# Side-chain replacements in an antibody against an anti-sigma factor antagonist

The site on this anti-sigma factor antagonist from Deferribacterales mixes exposed hydrophobic side chains with acidic and basic ones. A binder has to cover the greasy surface while leaving the charged groups either a partner or access to water.

Target sequence: MWEYKNEGGITTVITPPKSINYDTLEDFRKLVRELAESGCVKAVINMNRTIYIDSSGLGTLVKAAADLRHSGGDLRLAAVSPGITDILRITSLHKVLKVYKDTESALKSYG

Starting antibody Fv: VH: QVQLVQSGAEVKKPGASVKVSCKASGYTLSEFYTNWVRQAPGQGLEWMGLILADLGIINYAQKLQGRVTMTTDTSTSTAYMELRSLRSDDTAVYYCARGFDPEGKDYWGQGTLVTVSS VL: DIQMTQSPSSLSASVGDRVTITCKASQNIDNFVGWYQQKPGKAPKRLIYSASYLVSGVPSRFSGSGSGTEFTLTISNLQPEDFATYYCQQVYNGKLTFGQGTKLEIK

Here is the predicted structure of the unmutated complex.
């Protein structure tokens, strides 16, 4: 279950399920589309409960980041597990996905 | 059950090419990155590169840039590593490995000995 | 490229001993280090990721520590099955490099 909370103005914190995979991604894509259409284009993905992500999940996060950047916002990751952080480094996706220690830091990064 | 099975040993002459296969079972090959690592006799491990096919990500070791090609064939669940312009110092055991699962475990093929001799 | 320098290149120890293997990176790589064990004729296996996290199923007598440029693998209460070659690997920037290895031999 993807959860989300508006944090004021155009900023939203989204909390993914334990596993980010093909079966759970359609709800997330709908959410990102709705946020972009409503002007809520600054997203923080709180990964504190997420232990698994496959290539579908990685690709969807990258596309969502690109879409929100095109709309003047961004998608930023917070509280990413050590294993997933290693995957981002190994695949060089850390160059396109910004990672922060916790949601507070990621929210502050938007100014 | 995750398993990686590699093609058999090969003997090559200098200047030739070799293409090592790595057949994956128990998972969808293109959803995970695959490393290629080699080890010359009596020597340490040398990372050659990785591929994550679904995202179009391919990283090669700088030393091998221009001589190596890594590909996947999703219809046969097989990863390939081709090394061209072989030299005697390319003699090694070549491994494929799937990197990450949720518990941090990696999975390795059994290795493929490639011998390059004149 | 980021170079990983292991020390010592070999060491001898007895069952029950505590040993430490060190790996130094040529630049700050935060905690992006893994440790591998390889026995003769076998593929390597990962023991530790992110400098200090044990892979599931690895005995707790293995531990990793360090950040920045210096990293250690510690094996306490050595067992006969621990005599092997150990490698560090950096995973910092998508161009992965191994250390040269440390051979741990029975005394």
């Amino acid at each position: 279950m993807w959860e989300y909370k508006n944090e004021g103005g155009i900023t939203t914190v989204i909390t993914p399920p334990k596993s980010i995979n093909y079966d759970t991604l359609e709800d997330f894509r709908k959410l990102v589309r709705e946020l972009a259409e409503s002007g809520c284009v600054k997203a923080v993905i709180n990964m504190n409960r997420t232990i698994y992500i496959d290539s579908s999940g990685l690709g969807t996060l990258v596309k969502a980041a690109a879409d929100l950047r095109h709309s003047g916002g961004d998608l930023r990751l917070a509280a990413v597990s050590p294993g997933i952080t290693d995957i981002l480094r190994i695949t060089s996706l850390h160059k396109v996905l910004k990672v922060y220690k916790d949601t507070e830091s990621a929210l502050k990064s938007y100014g | 059950q995750v398993q990686l099975v590699q093609s058999g040993a090969e003997v090559k002459k200098p200047g030739a090419s070799v293409k090592v296969s790595c057949k994956a079972s128990g998972y969808t090959l293109s959803e995970f990155y695959t490393n290629w690592v080699r080890q010359a006799p009596g020597q340490g491990l040398e990372w050659m590169g990785l591929i994550l096919a679904d995202l179009g990500i391919i990283n090669y070791a700088q030393k091998l840039q221009g001589r190596v090609t890594m590909t996947t064939d999703t219809s046969t669940s097989t990863a390939y590593m081709e090394l061209r312009s072989l030299r005697s110092d390319d003699t090694a055991v070549y491994y494929c490995a799937r990197g990450f699962d949720p518990e941090g475990k990696d999975y390795w093929g059994q290795g493929t000995l490639v011998t390059v001799s004149s | 490229d980021i170079q990983m320098t292991q020390s010592p290149s070999s060491l001898s120890a007895s069952v029950g001993d505590r040993v430490t293997i060190t790996c130094k990176a040529s630049q700050n790589i935060d905690n992006f280090v893994g440790w591998y064990q390889q026995k003769p004729g076998k593929a390597p296996k990962r023991l530790i990721y992110s400098a200090s996290y044990l892979v599931s199923g690895v005995p707790s007598r293995f531990s990793g520590s360090g950040s920045g440029t210096e990293f250690t693998l510690t094996i306490s209460n050595l067992q006969p099955e621990d005599f092997a070659t150990y490698y560090c690997q950096q995973v910092y920037n998508g161009k992965l490099t191994f250390g040269q290895g440390t051979k741990l031999e029975i005394k």

All structures and binding effects described here come from computation, and none has been measured. Numbering is sequential along each chain, not by an antibody scheme.

At the start, the heavy chain covers target Tyr52, Ser55 and a helical face bearing Ile87 and Ile90. The light chain follows the same helix from target Pro82 to Ile90.

## Heavy-chain Ser30 to Asn

Replacing heavy-chain Ser30 with Asn increases predicted affinity. In CDR-H1, serine only grazes target Ser55, whereas asparagine hydrogen-bonds to it through its own backbone, so the side chain may help indirectly by settling the loop. Light-chain Leu96 loses its contact with target Ile90, but this candidate becomes the running best.

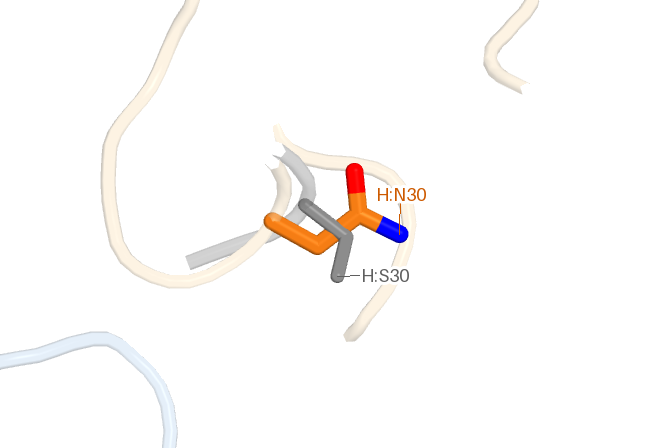
Heavy-chain Ser30 to Asn, with the old side chain gray and the new one orange; target residues, blue in close-ups, are too distant to appear here. Each close-up shows one of several predicted models, with close polar atoms joined by dashes; the discussion ignores those that don't recur across predictions.

## Light-chain Tyr53 to Met

With light-chain Tyr53 changed to Met, computed binding goes down sharply. The CDR-L2 tyrosine rests against target Pro82, and aromatic rings often stack well on proline. Flexible methionine may be a poor substitute, although no reliable complex is predicted to check this.

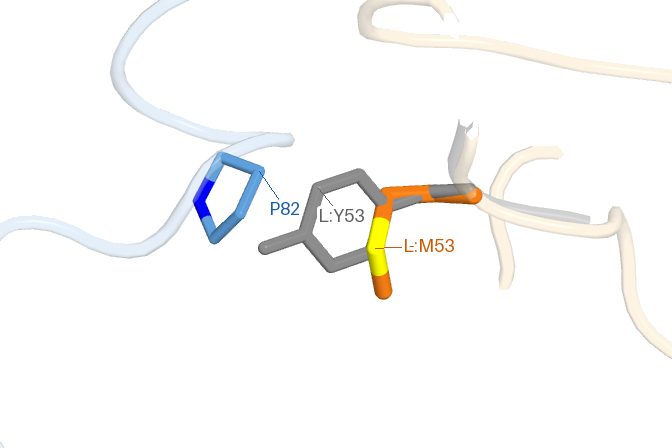
Light-chain Tyr53 to Met, beside target Pro82.

## Heavy-chain Phe100 to Ile and light-chain Ser50 to Gln

The candidate combining heavy-chain Phe100 to Ile with light-chain Ser50 to Gln greatly underperforms in silico. In the running best, the CDR-H3 phenylalanine lies on target Gly83, Asp86 and Ile87, while the CDR-L2 serine hydrogen-bonds to Asp86 and the Pro82 backbone. Glutamine may be too long for those bonds, but the candidate's placement is uncertain and neither replacement can be singled out.

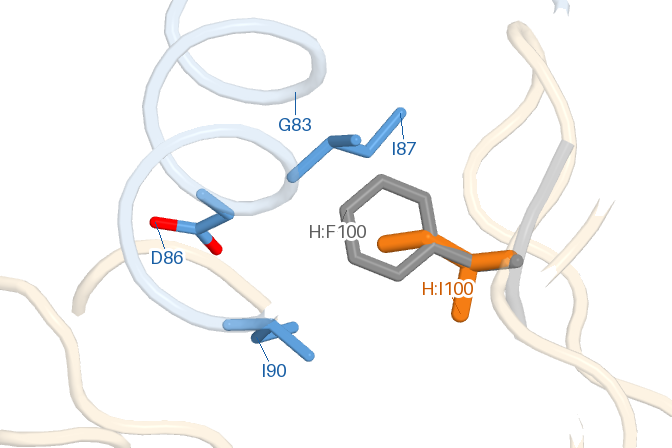
Heavy-chain Phe100 to Ile, with target Gly83, Asp86, Ile87 and Ile90.

## Light-chain Gly94 to Met

Changing light-chain Gly94 to Met decreases predicted affinity steeply. This CDR-L3 glycine shares a main-chain hydrogen bond with target Arg89. A side chain could obstruct so close an approach, though the model offers no dependable structure for the variant.

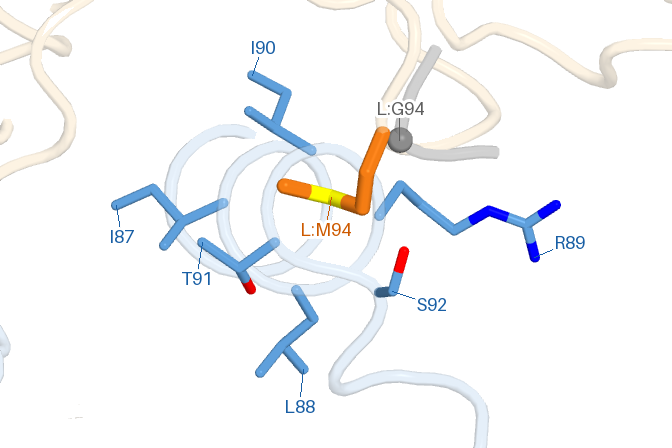
Light-chain Gly94 to Met, with target residues Ile87 through Ser92.

## Heavy-chain Glu31 to Asp and Asn59 to Asp

When heavy-chain Glu31 and Asn59 both become Asp, computed binding goes far down. Glu31 in CDR-H1 sits near the like charge of target Asp54 and bonds backbone to backbone with Ser55. Asn59 in CDR-H2 only brushes target Ile90 and Ser92. The pair keeps one negative charge and adds another, but without a trustworthy pose the cause stays open.

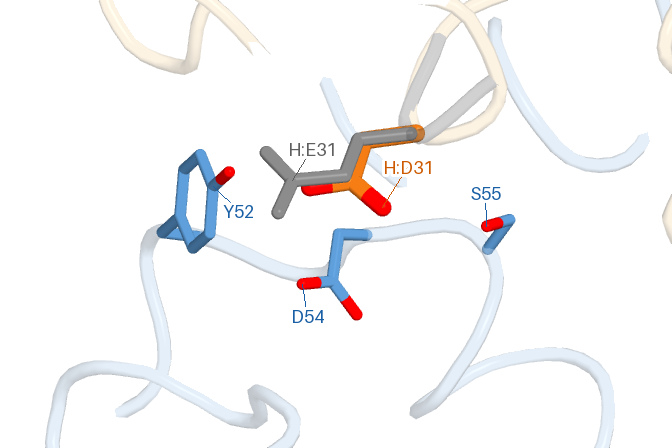
Heavy-chain Glu31 to Asp, near target Tyr52, Asp54 and Ser55.

## Light-chain Val91 to Ile and Asn93 to Asp

Together, light-chain Val91 to Ile and Asn93 to Asp increase predicted affinity. In CDR-L3, the larger isoleucine keeps valine's contact with target Ile90 and also reaches Asp86. Where asparagine skimmed the surface, aspartate hydrogen-bonds to target Ser92, leans on His94 and forms a salt bridge with Lys95.

Fuller packing and charge pairing plausibly outweigh the contacts lost elsewhere with target Asp86 and Pro82, though their shares cannot be separated. Both replacements join the running best.

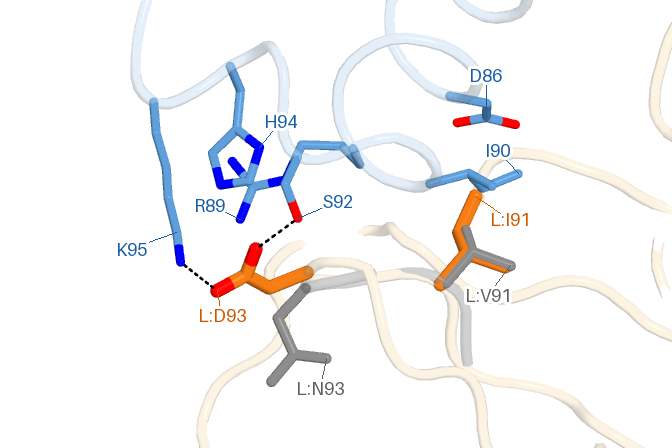
Light-chain Val91 to Ile and Asn93 to Asp, with target Asp86, Ile90, Ser92, His94 and Lys95.

## Light-chain Phe32 to Pro

Light-chain Phe32 to Pro underperforms in silico by a wide margin. The CDR-L1 phenylalanine spans target Thr85 and Arg89, while proline reaches only Arg89. The antibody shifts, losing the hydrogen bonds from heavy-chain Asn30 to target Ser55 and from light-chain Tyr92 to target Arg89. The aromatic ring may help set the docking angle.

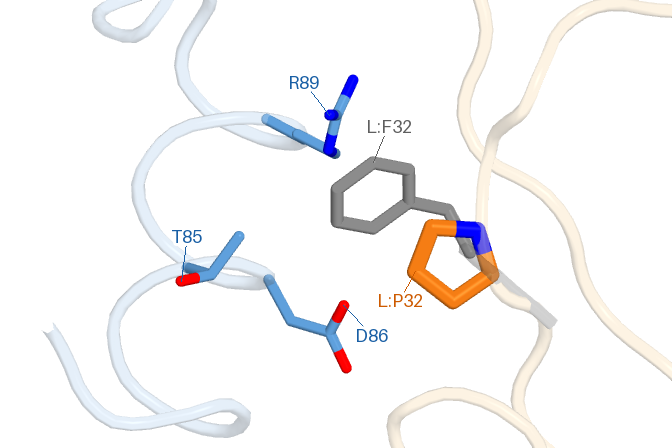
Light-chain Phe32 to Pro, with target Thr85, Asp86 and Arg89.

## Heavy-chain Tyr33 to Phe and Leu52 to Val

With heavy-chain Tyr33 to Phe and Leu52 to Val, computed binding goes down. The CDR-H1 ring extends its contact from target Ile90 to Ile87 and Thr91, but the shorter CDR-H2 valine nearly lets go of Ser55. Among other rearrangements, heavy-chain Phe100 trades target Gly83 and Ile87 for Ile90. The gains apparently fail to cover the losses, and either replacement could be responsible.

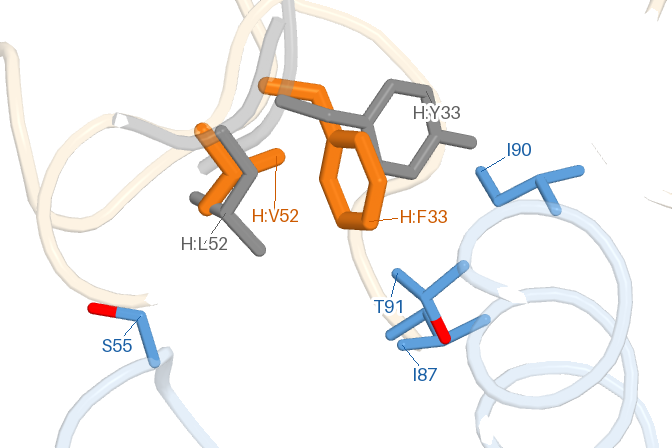
Heavy-chain Tyr33 to Phe and Leu52 to Val, with target Ser55, Ile87, Ile90 and Thr91.

## Heavy-chain Phe100 to Asn

Replacing heavy-chain Phe100 with Asn decreases predicted affinity. Asparagine still meets target Gly83 and Ile87, and light-chain Arg46 gains a salt bridge to target Asp86, so the contacts alone do not explain the drop. Burying a polar amide against a nonpolar patch is one possible cost.

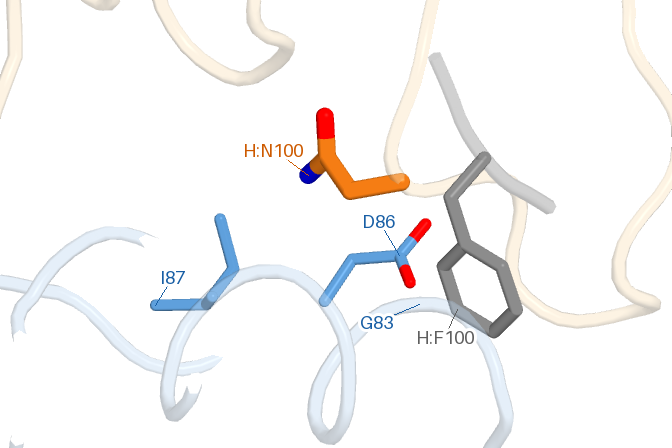
Heavy-chain Phe100 to Asn, with target Gly83, Asp86 and Ile87.

## Light-chain Phe32 to Tyr and Ile91 to Val

A candidate carrying light-chain Phe32 to Tyr and Ile91 to Val underperforms in silico. Tyrosine preserves the ring's contacts with target Thr85 and Arg89, while valine keeps Ile90 but gives up Asp86. That lost packing may matter, although a penalty from the new hydroxyl cannot be excluded.

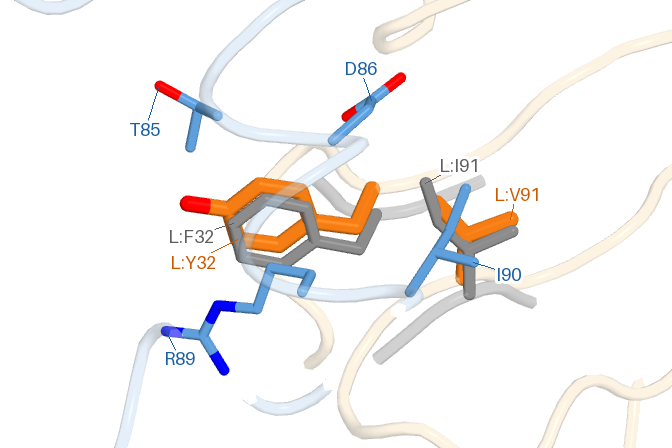
Light-chain Phe32 to Tyr and Ile91 to Val, with target Thr85, Asp86, Arg89 and Ile90.

## Heavy-chain Phe100 to Pro

When heavy-chain Phe100 becomes Pro, computed binding goes up. Proline sits against target Ile90 instead of Gly83 and Ile87. Heavy-chain Tyr33 now reaches target Ile87 and Thr91, and heavy-chain Pro102 reaches target Ile84, although heavy-chain Leu55 leaves target Leu58.

A compact, rigid, nonpolar residue may shape CDR-H3 so that its neighbours fit more closely, in a way that asparagine and isoleucine would not. Proline is carried forward in the running best.

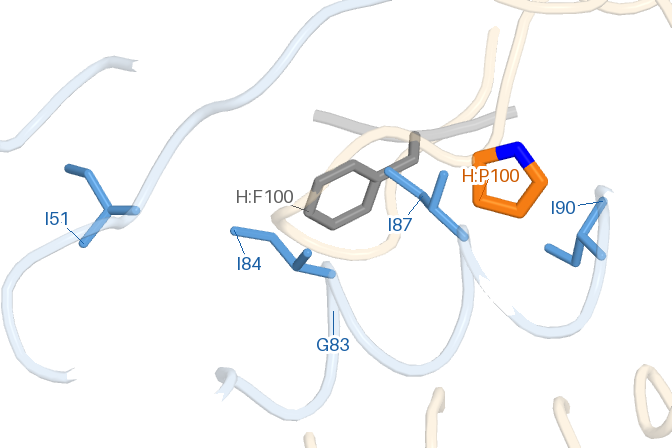
Heavy-chain Phe100 to Pro, with target Gly83, Ile84, Ile87 and Ile90.

## Light-chain Tyr92 to Arg

Light-chain Tyr92 to Arg brings a large decrease in predicted affinity. The CDR-L3 tyrosine lies along target Arg89 and hydrogen-bonds to it through its own backbone. Arginine loses both interactions and ends up near target Lys95, and several heavy-chain contacts also disappear. Repulsion from this basic edge is a likely cause.

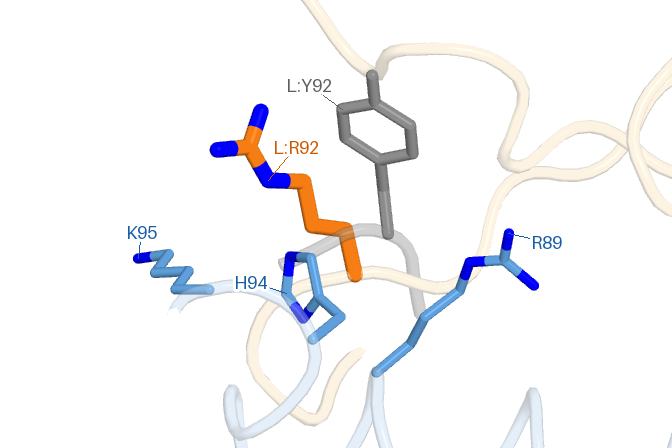
Light-chain Tyr92 to Arg, with target Arg89, His94 and Lys95.

## Heavy-chain Pro102 to Leu

Changing heavy-chain Pro102 to Leu sends computed binding down sharply. This CDR-H3 proline bridges target Tyr52, Ile84 and Ile87, whereas leucine touches Ile51 and Tyr52 and leaves the helix. Heavy-chain Tyr33 and Pro100 lose helix contacts too, suggesting that proline supports the surrounding packing.

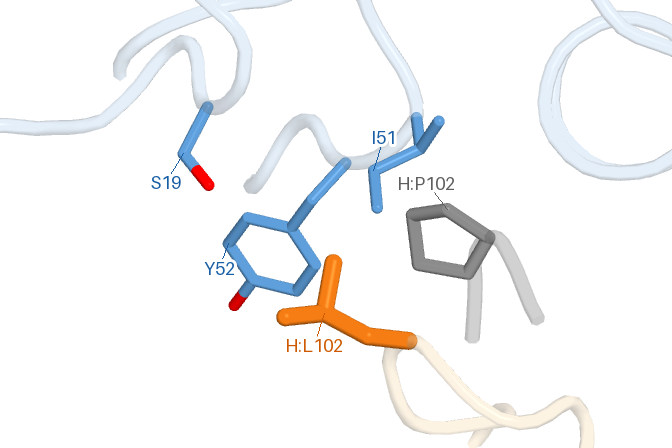
Heavy-chain Pro102 to Leu, with target Ser19, Ile51 and Tyr52.

## Heavy-chain Glu103 to Arg and light-chain Ile91 to Val

Pairing heavy-chain Glu103 to Arg with light-chain Ile91 to Val decreases predicted affinity. Neither residue at the CDR-H3 position makes lasting contact with the target, while valine again loses target Asp86. The repeat points toward isoleucine being useful, but the charge reversal could also act at a distance.

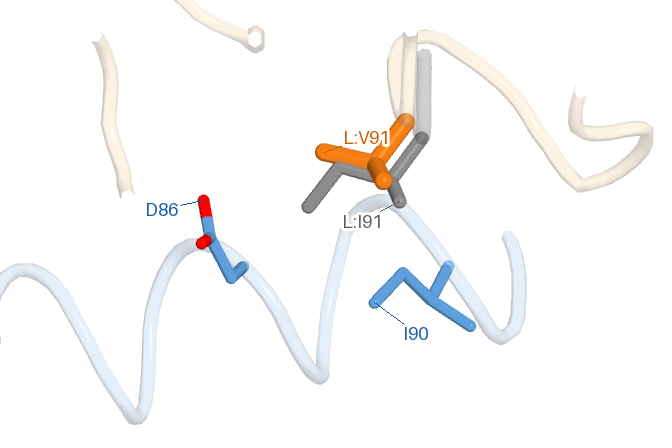
Light-chain Ile91 to Val, with target Asp86 and Ile90.

## Light-chain Gly94 to Ser

With light-chain Gly94 replaced by Ser, the candidate underperforms in silico. The main-chain bond to target Arg89 gives way to a glancing contact with Ser92. Light-chain Asp93 loses target His94 and Lys95, though light-chain Arg46 gains a salt bridge to target Asp86. Taken with the methionine result, this suggests that the loop relies on glycine's small size or backbone freedom.

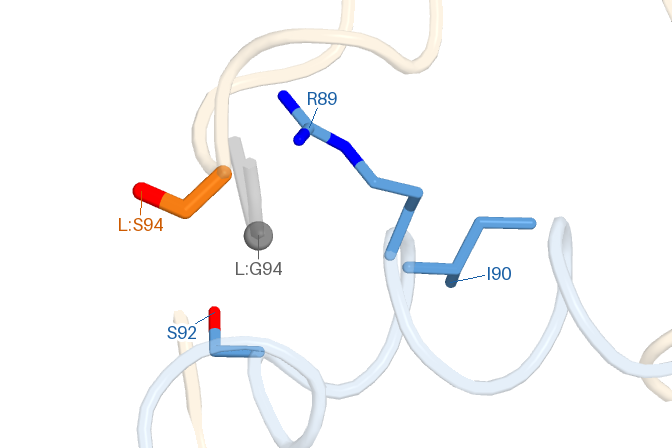
Light-chain Gly94 to Ser, with target Arg89, Ile90 and Ser92.

## The overall best and what the predictions favor

The overall best carries heavy-chain Ser30 to Asn and Phe100 to Pro, with light-chain Val91 to Ile and Asn93 to Asp. It far outperforms the starting antibody in silico, and its interface is modelled with confidence.

Final sequence: VH: QVQLVQSGAEVKKPGASVKVSCKASGYTLNEFYTNWVRQAPGQGLEWMGLILADLGIINYAQKLQGRVTMTTDTSTSTAYMELRSLRSDDTAVYYCARGPDPEGKDYWGQGTLVTVSS VL: DIQMTQSPSSLSASVGDRVTITCKASQNIDNFVGWYQQKPGKAPKRLIYSASYLVSGVPSRFSGSGSGTEFTLTISNLQPEDFATYYCQQIYDGKLTFGQGTKLEIK

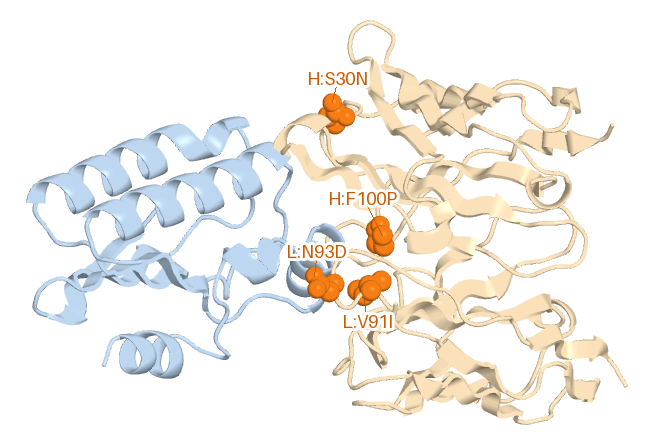
The whole final complex, with the target pale blue, the binder pale orange and side chains that differ from the start as orange spheres.

At the centre, the predictions favor close nonpolar packing on target Ile84, Ile87 and Ile90, supplied by heavy-chain Pro100, Pro102 and the Tyr33 ring, together with light-chain Ile91. Beside this core, heavy-chain Asn30 and Glu31 hold target Ser55 through backbone hydrogen bonds.

Along the rim, they favor light-chain aromatics at positions 32 and 92 against target Arg89, and at 53 against target Pro82. Small, polar light-chain Ser50 suits target Asp86, acidic light-chain Asp93 complements target Lys95, and light-chain Gly94 lets the backbones meet. The evidence for light-chain positions 50, 91 and 93 comes only from paired replacements.

The predictions argue against trading those rim aromatics for nonaromatic residues, placing positive charge near target Arg89 and Lys95, adding a side chain at light-chain 94, or putting a polar amide at heavy-chain 100 or a larger, flexible residue at heavy-chain 102.